User: A tryptophan on one of the target's strands lies at this site, just before a loop of mixed polar and hydrophobic residues. The target is a DUF4263 domain-containing protein from Pseudomonadota, possibly a single domain of it.

Target sequence: MSDALEKFQMRLHSEWLPAFCFAPRNNYSVEGFRTSSLRALDAFDAEWFLQAIDRRLVTHEDGTFRAPLSSAVESIFWQLEKSIVPRPVTLWREPVITIGAVARLHVQFGWPIAFLGMQSKRKWAFDLVGYGVDTSRELLLCEVKKSDREIEKLKALMLRYCAEEPLEVEPPKGELQNAYRKVQDIRISWPLRVWLLGPGGRGELYGIERESSTCRFKMIPEPIENLAYRNFVDSGR

Starting 69-residue minibinder: SSSSRNEENYTDAEKRMKELLSQLFRAKQSGASAERIQSLKRQLEELMENKGDDIDDDQLLFMREAIEM

How does the binder sit against that tryptophan?

Model: The binder's Tyr10, Gln59 and Phe62 meet it at target position 78. The binder's first helix follows the target's Leu80 to Pro88, while its third reaches Arg34, Ser36 and Arg93. All structures and outcomes here are computed, and none has been confirmed by experiment. Each candidate carries substitutions in the binder and is compared with the template, the best design so far.

User: Is it correct to say that S3V+F25H outperforms the template?

Model: Incorrect; it is predicted to underperform badly, and its placement becomes uncertain. The binder's Ser3, in the opening loop, only grazes the target, whereas Phe25 in the first helix rests against the target's Leu80, Ile84 and Pro88. Polar histidine probably suits that greasy patch poorly, though the pairing prevents firm blame.

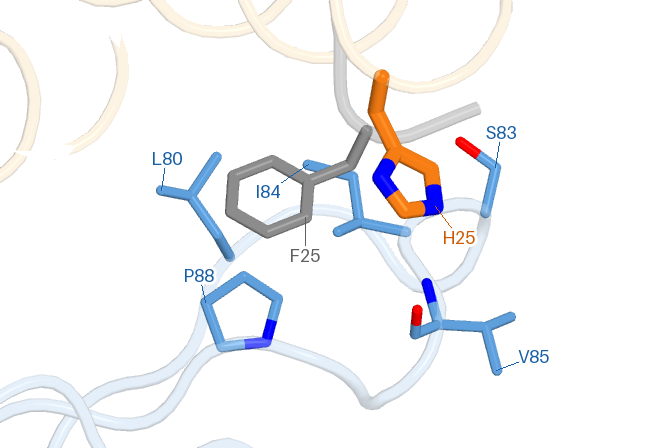
F25H near the target's Leu80, Ile84 and Pro88, with the old side chain gray, the new one orange and target residues blue. These views use one predicted model apiece and draw its polar contacts as dashes; the text counts only contacts that most of the models share.

User: Evaluate D58K+F62Y: better binder, worse binder, or equivalent?

Model: A far worse binder by prediction, with no dependable docking. In the binder's third helix, Asp58 forms a salt bridge with the target's Arg93 and lies beside its Lys146, where lysine would likely be repelled. Phe62 touches the target's Arg34, Trp78 and Pro88, which may leave little room for a hydroxyl. Either substitution could be responsible.

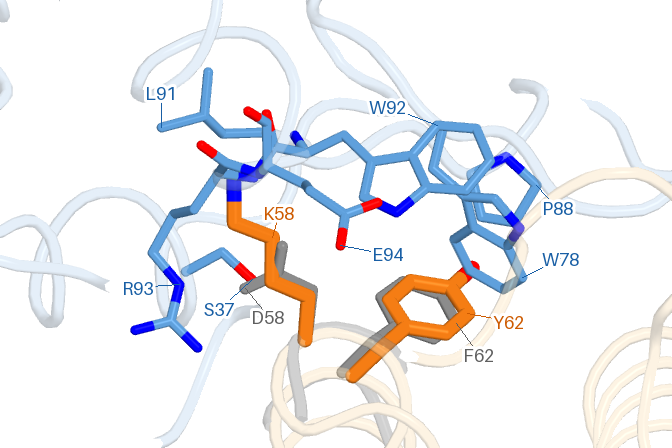
D58K+F62Y laid onto the template's pose, with the target's Trp78, Pro88 and Arg93.

User: Describe how D58N binds compared with the template.

Model: It is predicted to bind much more weakly and finds no settled position. Asp58 hydrogen-bonds to the target's Ser37 and the backbone of Arg93, besides making its salt bridge. Asparagine keeps the size and can still hydrogen-bond, so the negative charge seems essential here.

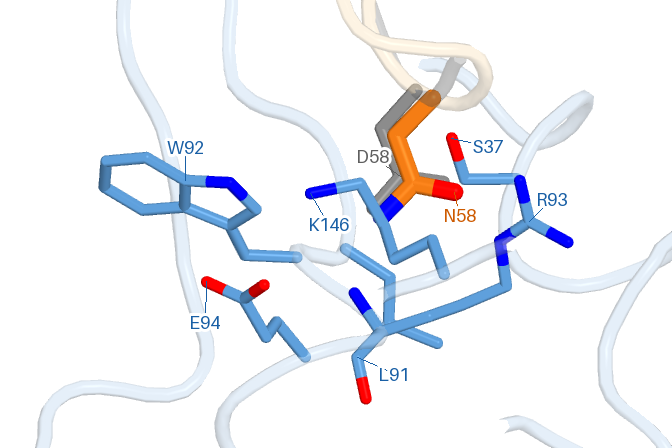
D58N laid onto the template's pose, with the target's Ser37, Arg93 and Lys146.

User: Is Q59N harmful or helpful?

Model: Harmful, apparently: predicted binding weakens and the arrangement becomes unreliable. The binder's Gln59, in the third helix, leans against the target's Trp78. Asparagine is one carbon shorter and less comfortable in helices, so it may fail to reach the ring.

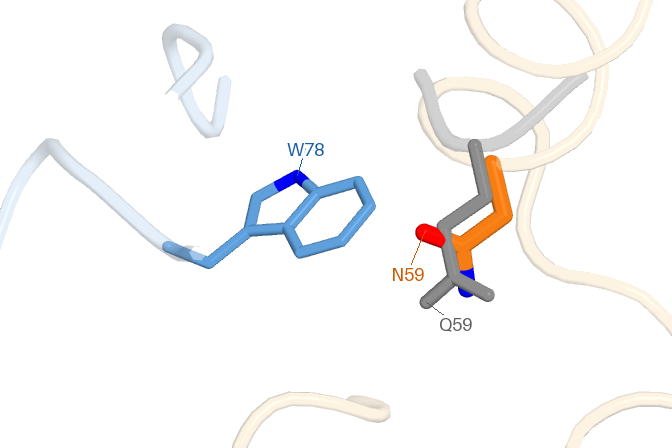
Q59N beside the target's Trp78.

User: Describe the change in predicted affinity from L61S.

Model: Predicted affinity falls, and the complex is poorly defined. The binder's Leu61, also in the third helix, touches the target's Ser36 and hydrogen-bonds to it through the main chain. Serine retains that main chain, so lost bulk or a less stable helix is the likelier cause.

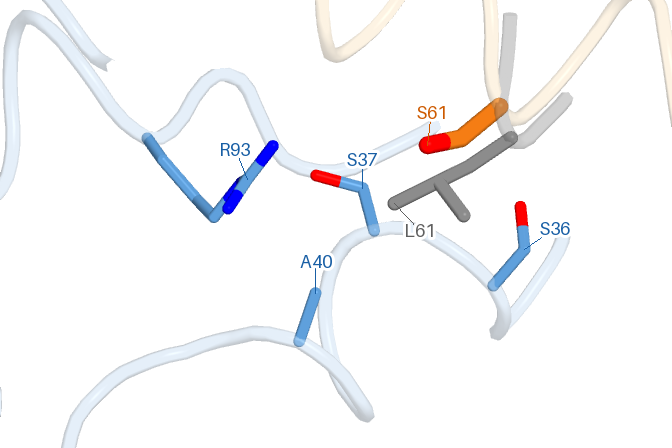
L61S near the target's Ser36, Ser37 and Arg93.

User: Can S1A be regarded as beneficial for engaging the target?

Model: No, it is predicted to be inconsequential. The binder's Ser1 makes a backbone hydrogen bond to the target's Asp127, while alanine merely brushes its Val73. This terminal bond appears dispensable.

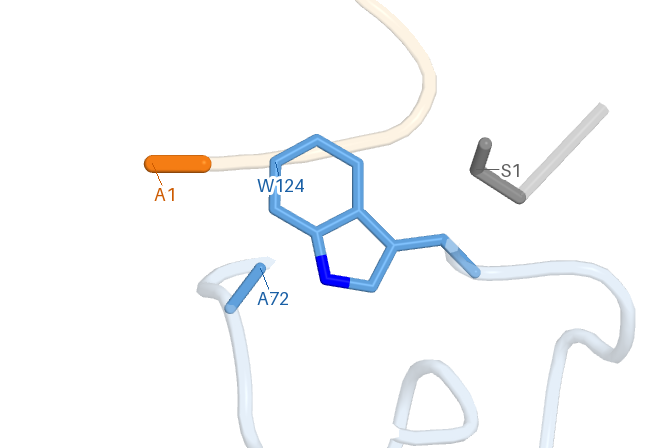
S1A with the old binder laid onto the new pose, near the target's Ala72 and Trp124.

User: Does D53N+D58Y outperform the template?

Model: No, it underperforms severely in the prediction, which cannot place it reliably. The binder's Asp53, in the second helix, has a backbone hydrogen bond to the target's Arg149. Tyrosine replaces Asp58 with a bulky, uncharged ring. Since neutralizing that position alone is so costly, D58Y is the likelier culprit.

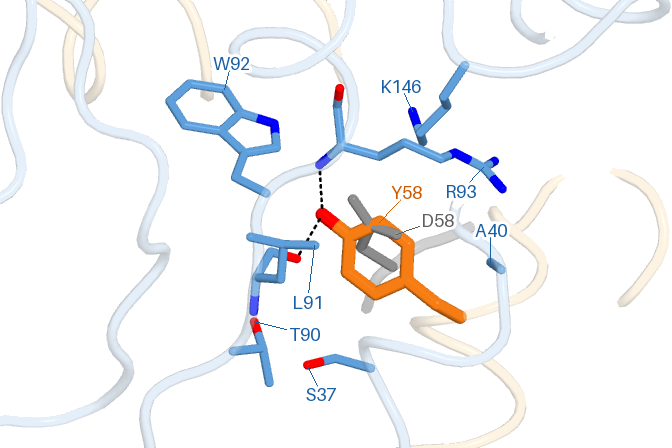
D58Y among the target's Ser37, Trp92, Arg93 and Lys146.

User: Is E65N+M69W a better, worse or equivalent binder?

Model: Equivalent, as predicted. The binder's Glu65, late in the third helix, touches the target's Arg34 and hydrogen-bonds to its Ser36; asparagine only skims Ser36 and Arg39. At the binder's tip, tryptophan lies against Arg34 as Met69 does. Backbone bonds from the binder's Asp53 and Leu61 also disappear. This edge seems tolerant, unless the substitutions offset each other.

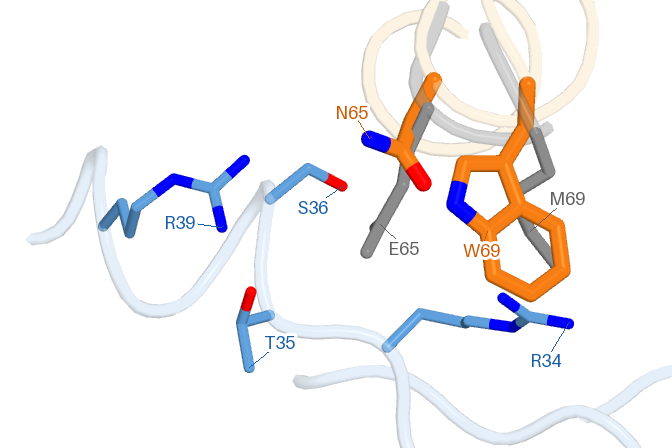
E65N+M69W near the target's Arg34, Ser36 and Arg39.

User: How does D53N alone bind compared with the template?

Model: It is expected to bind about as the template does. Asparagine still hydrogen-bonds to the target's Arg149 and adds contact with its Lys153. The binder's charge at 53 seems optional, which supports blaming D58Y in the earlier pair.

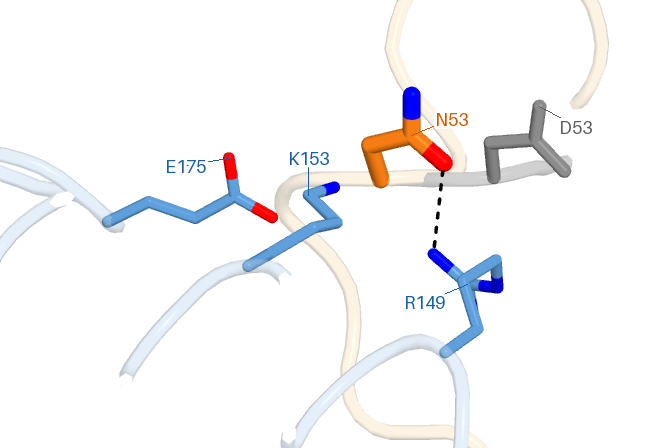
D53N near the target's Arg149, Lys153 and Glu175.

User: Is K18Y harmful or helpful?

Model: Helpful, apparently, with a large predicted gain. In the binder's first helix, Lys18 touches just the target's Leu80. Tyrosine spreads across Trp78, Leu80 and Glu81 and hydrogen-bonds to the Glu81 backbone. A broad ring with a polar tip probably matches this hydrophobic surface and its exposed main chain. This candidate becomes the template.

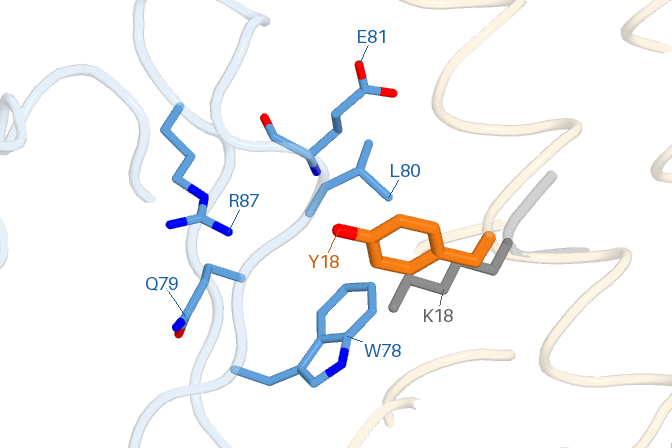
K18Y against the target's Trp78, Leu80 and Glu81.

User: What happens to predicted affinity with Y18K+A34S?

Model: Predicted affinity falls sharply. The binder's restored Lys18 keeps the target's Leu80 but gives up Trp78 and Glu81. Position 34, in the binder's second helix, makes no lasting contact as alanine or serine, so losing the tyrosine most likely explains the drop.

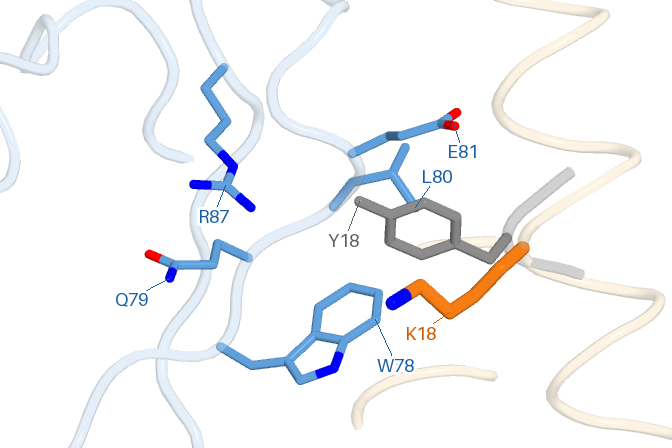
Y18K against the target's Trp78, Leu80 and Glu81.

User: Can S22P be regarded as beneficial?

Model: No, it is predicted to be detrimental. The binder's Ser22 hydrogen-bonds to the target's Glu81; proline only touches Leu80 and Glu81. The binder's Tyr18 also loses its hold on Glu81, and hydrogen-bonds to the target's Trp78 in place of Tyr10. Proline probably distorts the first helix and shifts its neighbours.

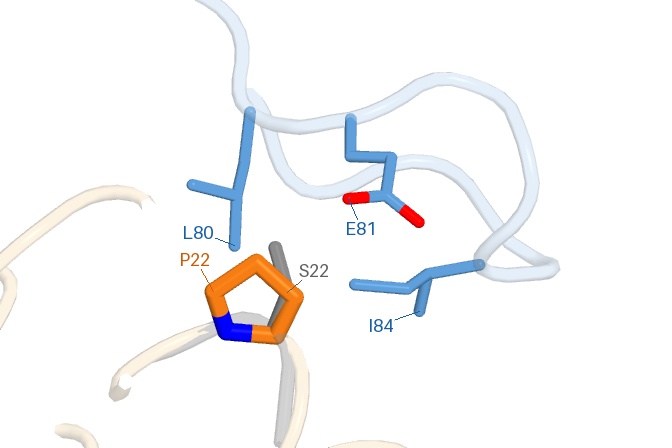
S22P near the target's Leu80, Glu81 and Ile84.

User: Would it be correct to say that R5V outperforms the template?

Model: Incorrect; it is predicted to underperform. From the binder's opening loop, Arg5 forms a salt bridge with the target's Glu74, hydrogen-bonds to the Ser75 backbone and touches Trp92. Valine keeps only Trp92, from which the binder's Asp56 and Gln59 withdraw. Reach and positive charge both seem useful here.

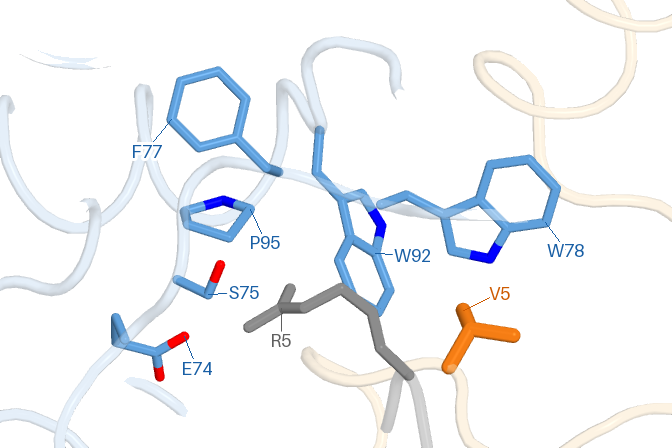
R5V near the target's Glu74, Ser75 and Trp92.

User: Evaluate F25P+D53K: better, worse or equivalent?

Model: Far worse in predicted binding, with no trustworthy placement. Proline removes the binder's Phe25 ring from the target's Leu80, Ile84 and Pro88 and may kink the helix. Lysine puts positive charge near the target's Arg149 and Lys153, which Asp53 now scarcely reaches. F25P looks more damaging, but is not isolated.

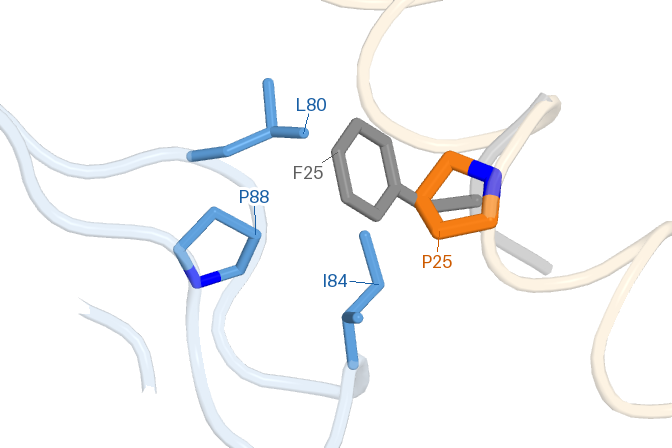
F25P laid onto the template's pose, with the target's Leu80, Ile84 and Pro88.

User: Describe how D56W+E65S binds relative to the template.

Model: Much more weakly, by prediction, and its docking is unresolved. The binder's Asp56, in the loop before the third helix, touches the target's Trp92 and forms a salt bridge with Lys146, which tryptophan cannot do. Serine may be too short for Glu65's contacts with the target's Arg34 and Ser36. Position 65 accepts asparagine in another pair, so suspicion leans toward D56W.

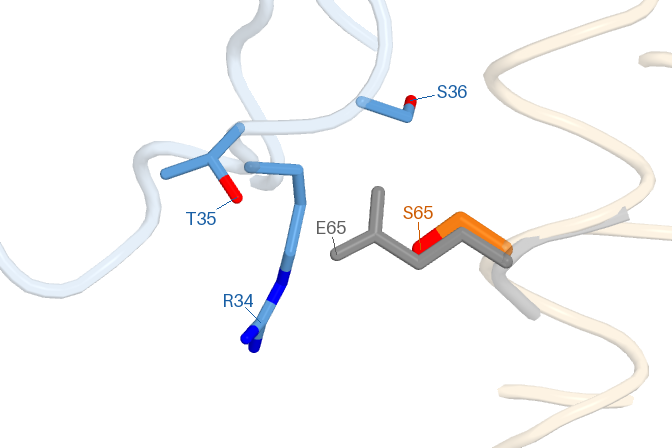
E65S laid onto the template's pose, with the target's Arg34, Thr35 and Ser36.

User: Is Q29Y+L60E harmful or helpful?

Model: Helpful, according to the prediction. In the binder's first helix, Gln29 hydrogen-bonds to the target's Val85 backbone; tyrosine instead lies along Ile84, Val85 and Pro86. The binder's Phe62 also gains the target's Leu80 and Thr90. Position 60, in the third helix, has no persistent contact either way. Covering the hydrophobic loop plausibly drives the gain, though L60E may contribute. Both substitutions enter the template.

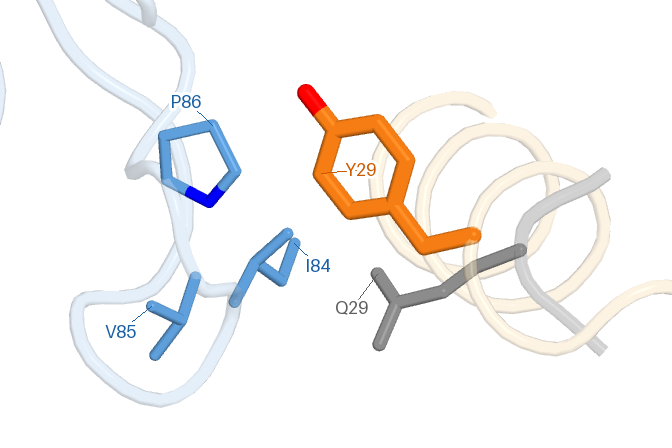
Q29Y beside the target's Ile84, Val85 and Pro86.

User: How does predicted affinity change with T11N+S22N?

Model: Predicted affinity rises. The binder's Ser22 now only touches the target's Glu81, whereas asparagine hydrogen-bonds to that residue's backbone and reaches Ile84. The binder's Tyr18 adds a bond to the target's Gln79 backbone. In the opening loop, Asn11 gives up Thr11's contact with the target's Lys173. The longer amide at 22 is the likelier contributor, although neither substitution appears alone. Both are kept.

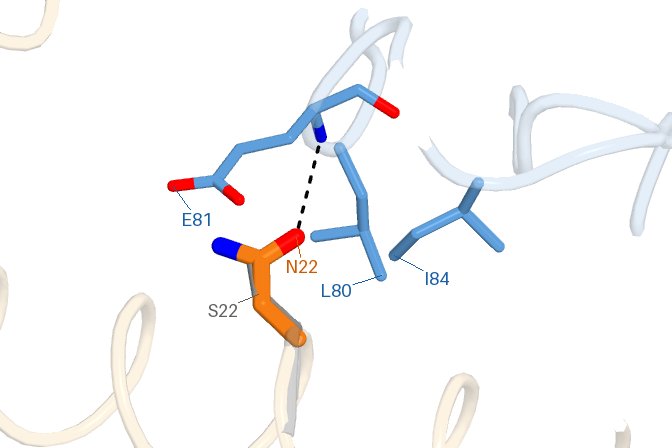
S22N near the target's Leu80, Glu81 and Ile84.

User: Which design is best overall, and what does this target want?

Model: The best carries T11N+K18Y+S22N+Q29Y+L60E, with a confidently modelled interface and predicted binding far above the start.

Final sequence: SSSSRNEENYNDAEKRMYELLNQLFRAKYSGASAERIQSLKRQLEELMENKGDDIDDDQELFMREAIEM

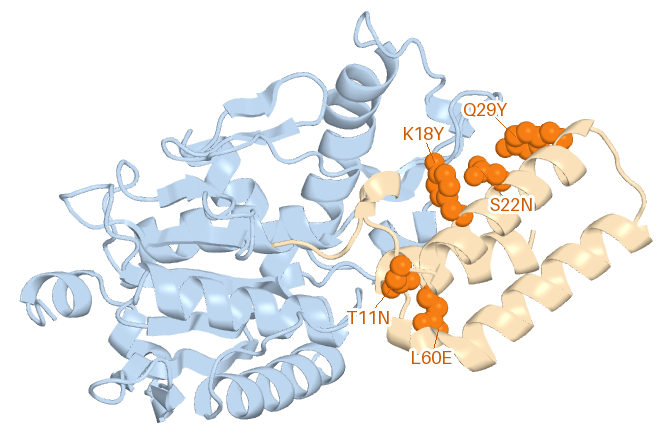
The final complex, with the target pale blue, the binder pale orange and side chains that differ from the start as orange spheres.

The predictions favor an aromatic face on the binder's first helix, covering the target from Trp78 to Pro88. Tyr18 has the clearest support. Phe25 and Tyr29 extend the hydrophobic cover and Asn22 bonds to exposed backbone, though their evidence comes from paired substitutions.

They also favor complementary charges on the binder: Asp58 above all, facing the target's Arg93 and Lys146, Arg5 facing its Glu74, and probably Asp56. Along the binder's third helix, they prefer full-length Gln59 and Leu61, and probably Phe62. Binder positions 1 and 53, and perhaps 65 and 69, allow some variation.

The changes to avoid, on these predictions, are removing the charge at 58 or 5, losing the ring at 18 or 25, shortening 59 or 61, and placing proline in the first helix.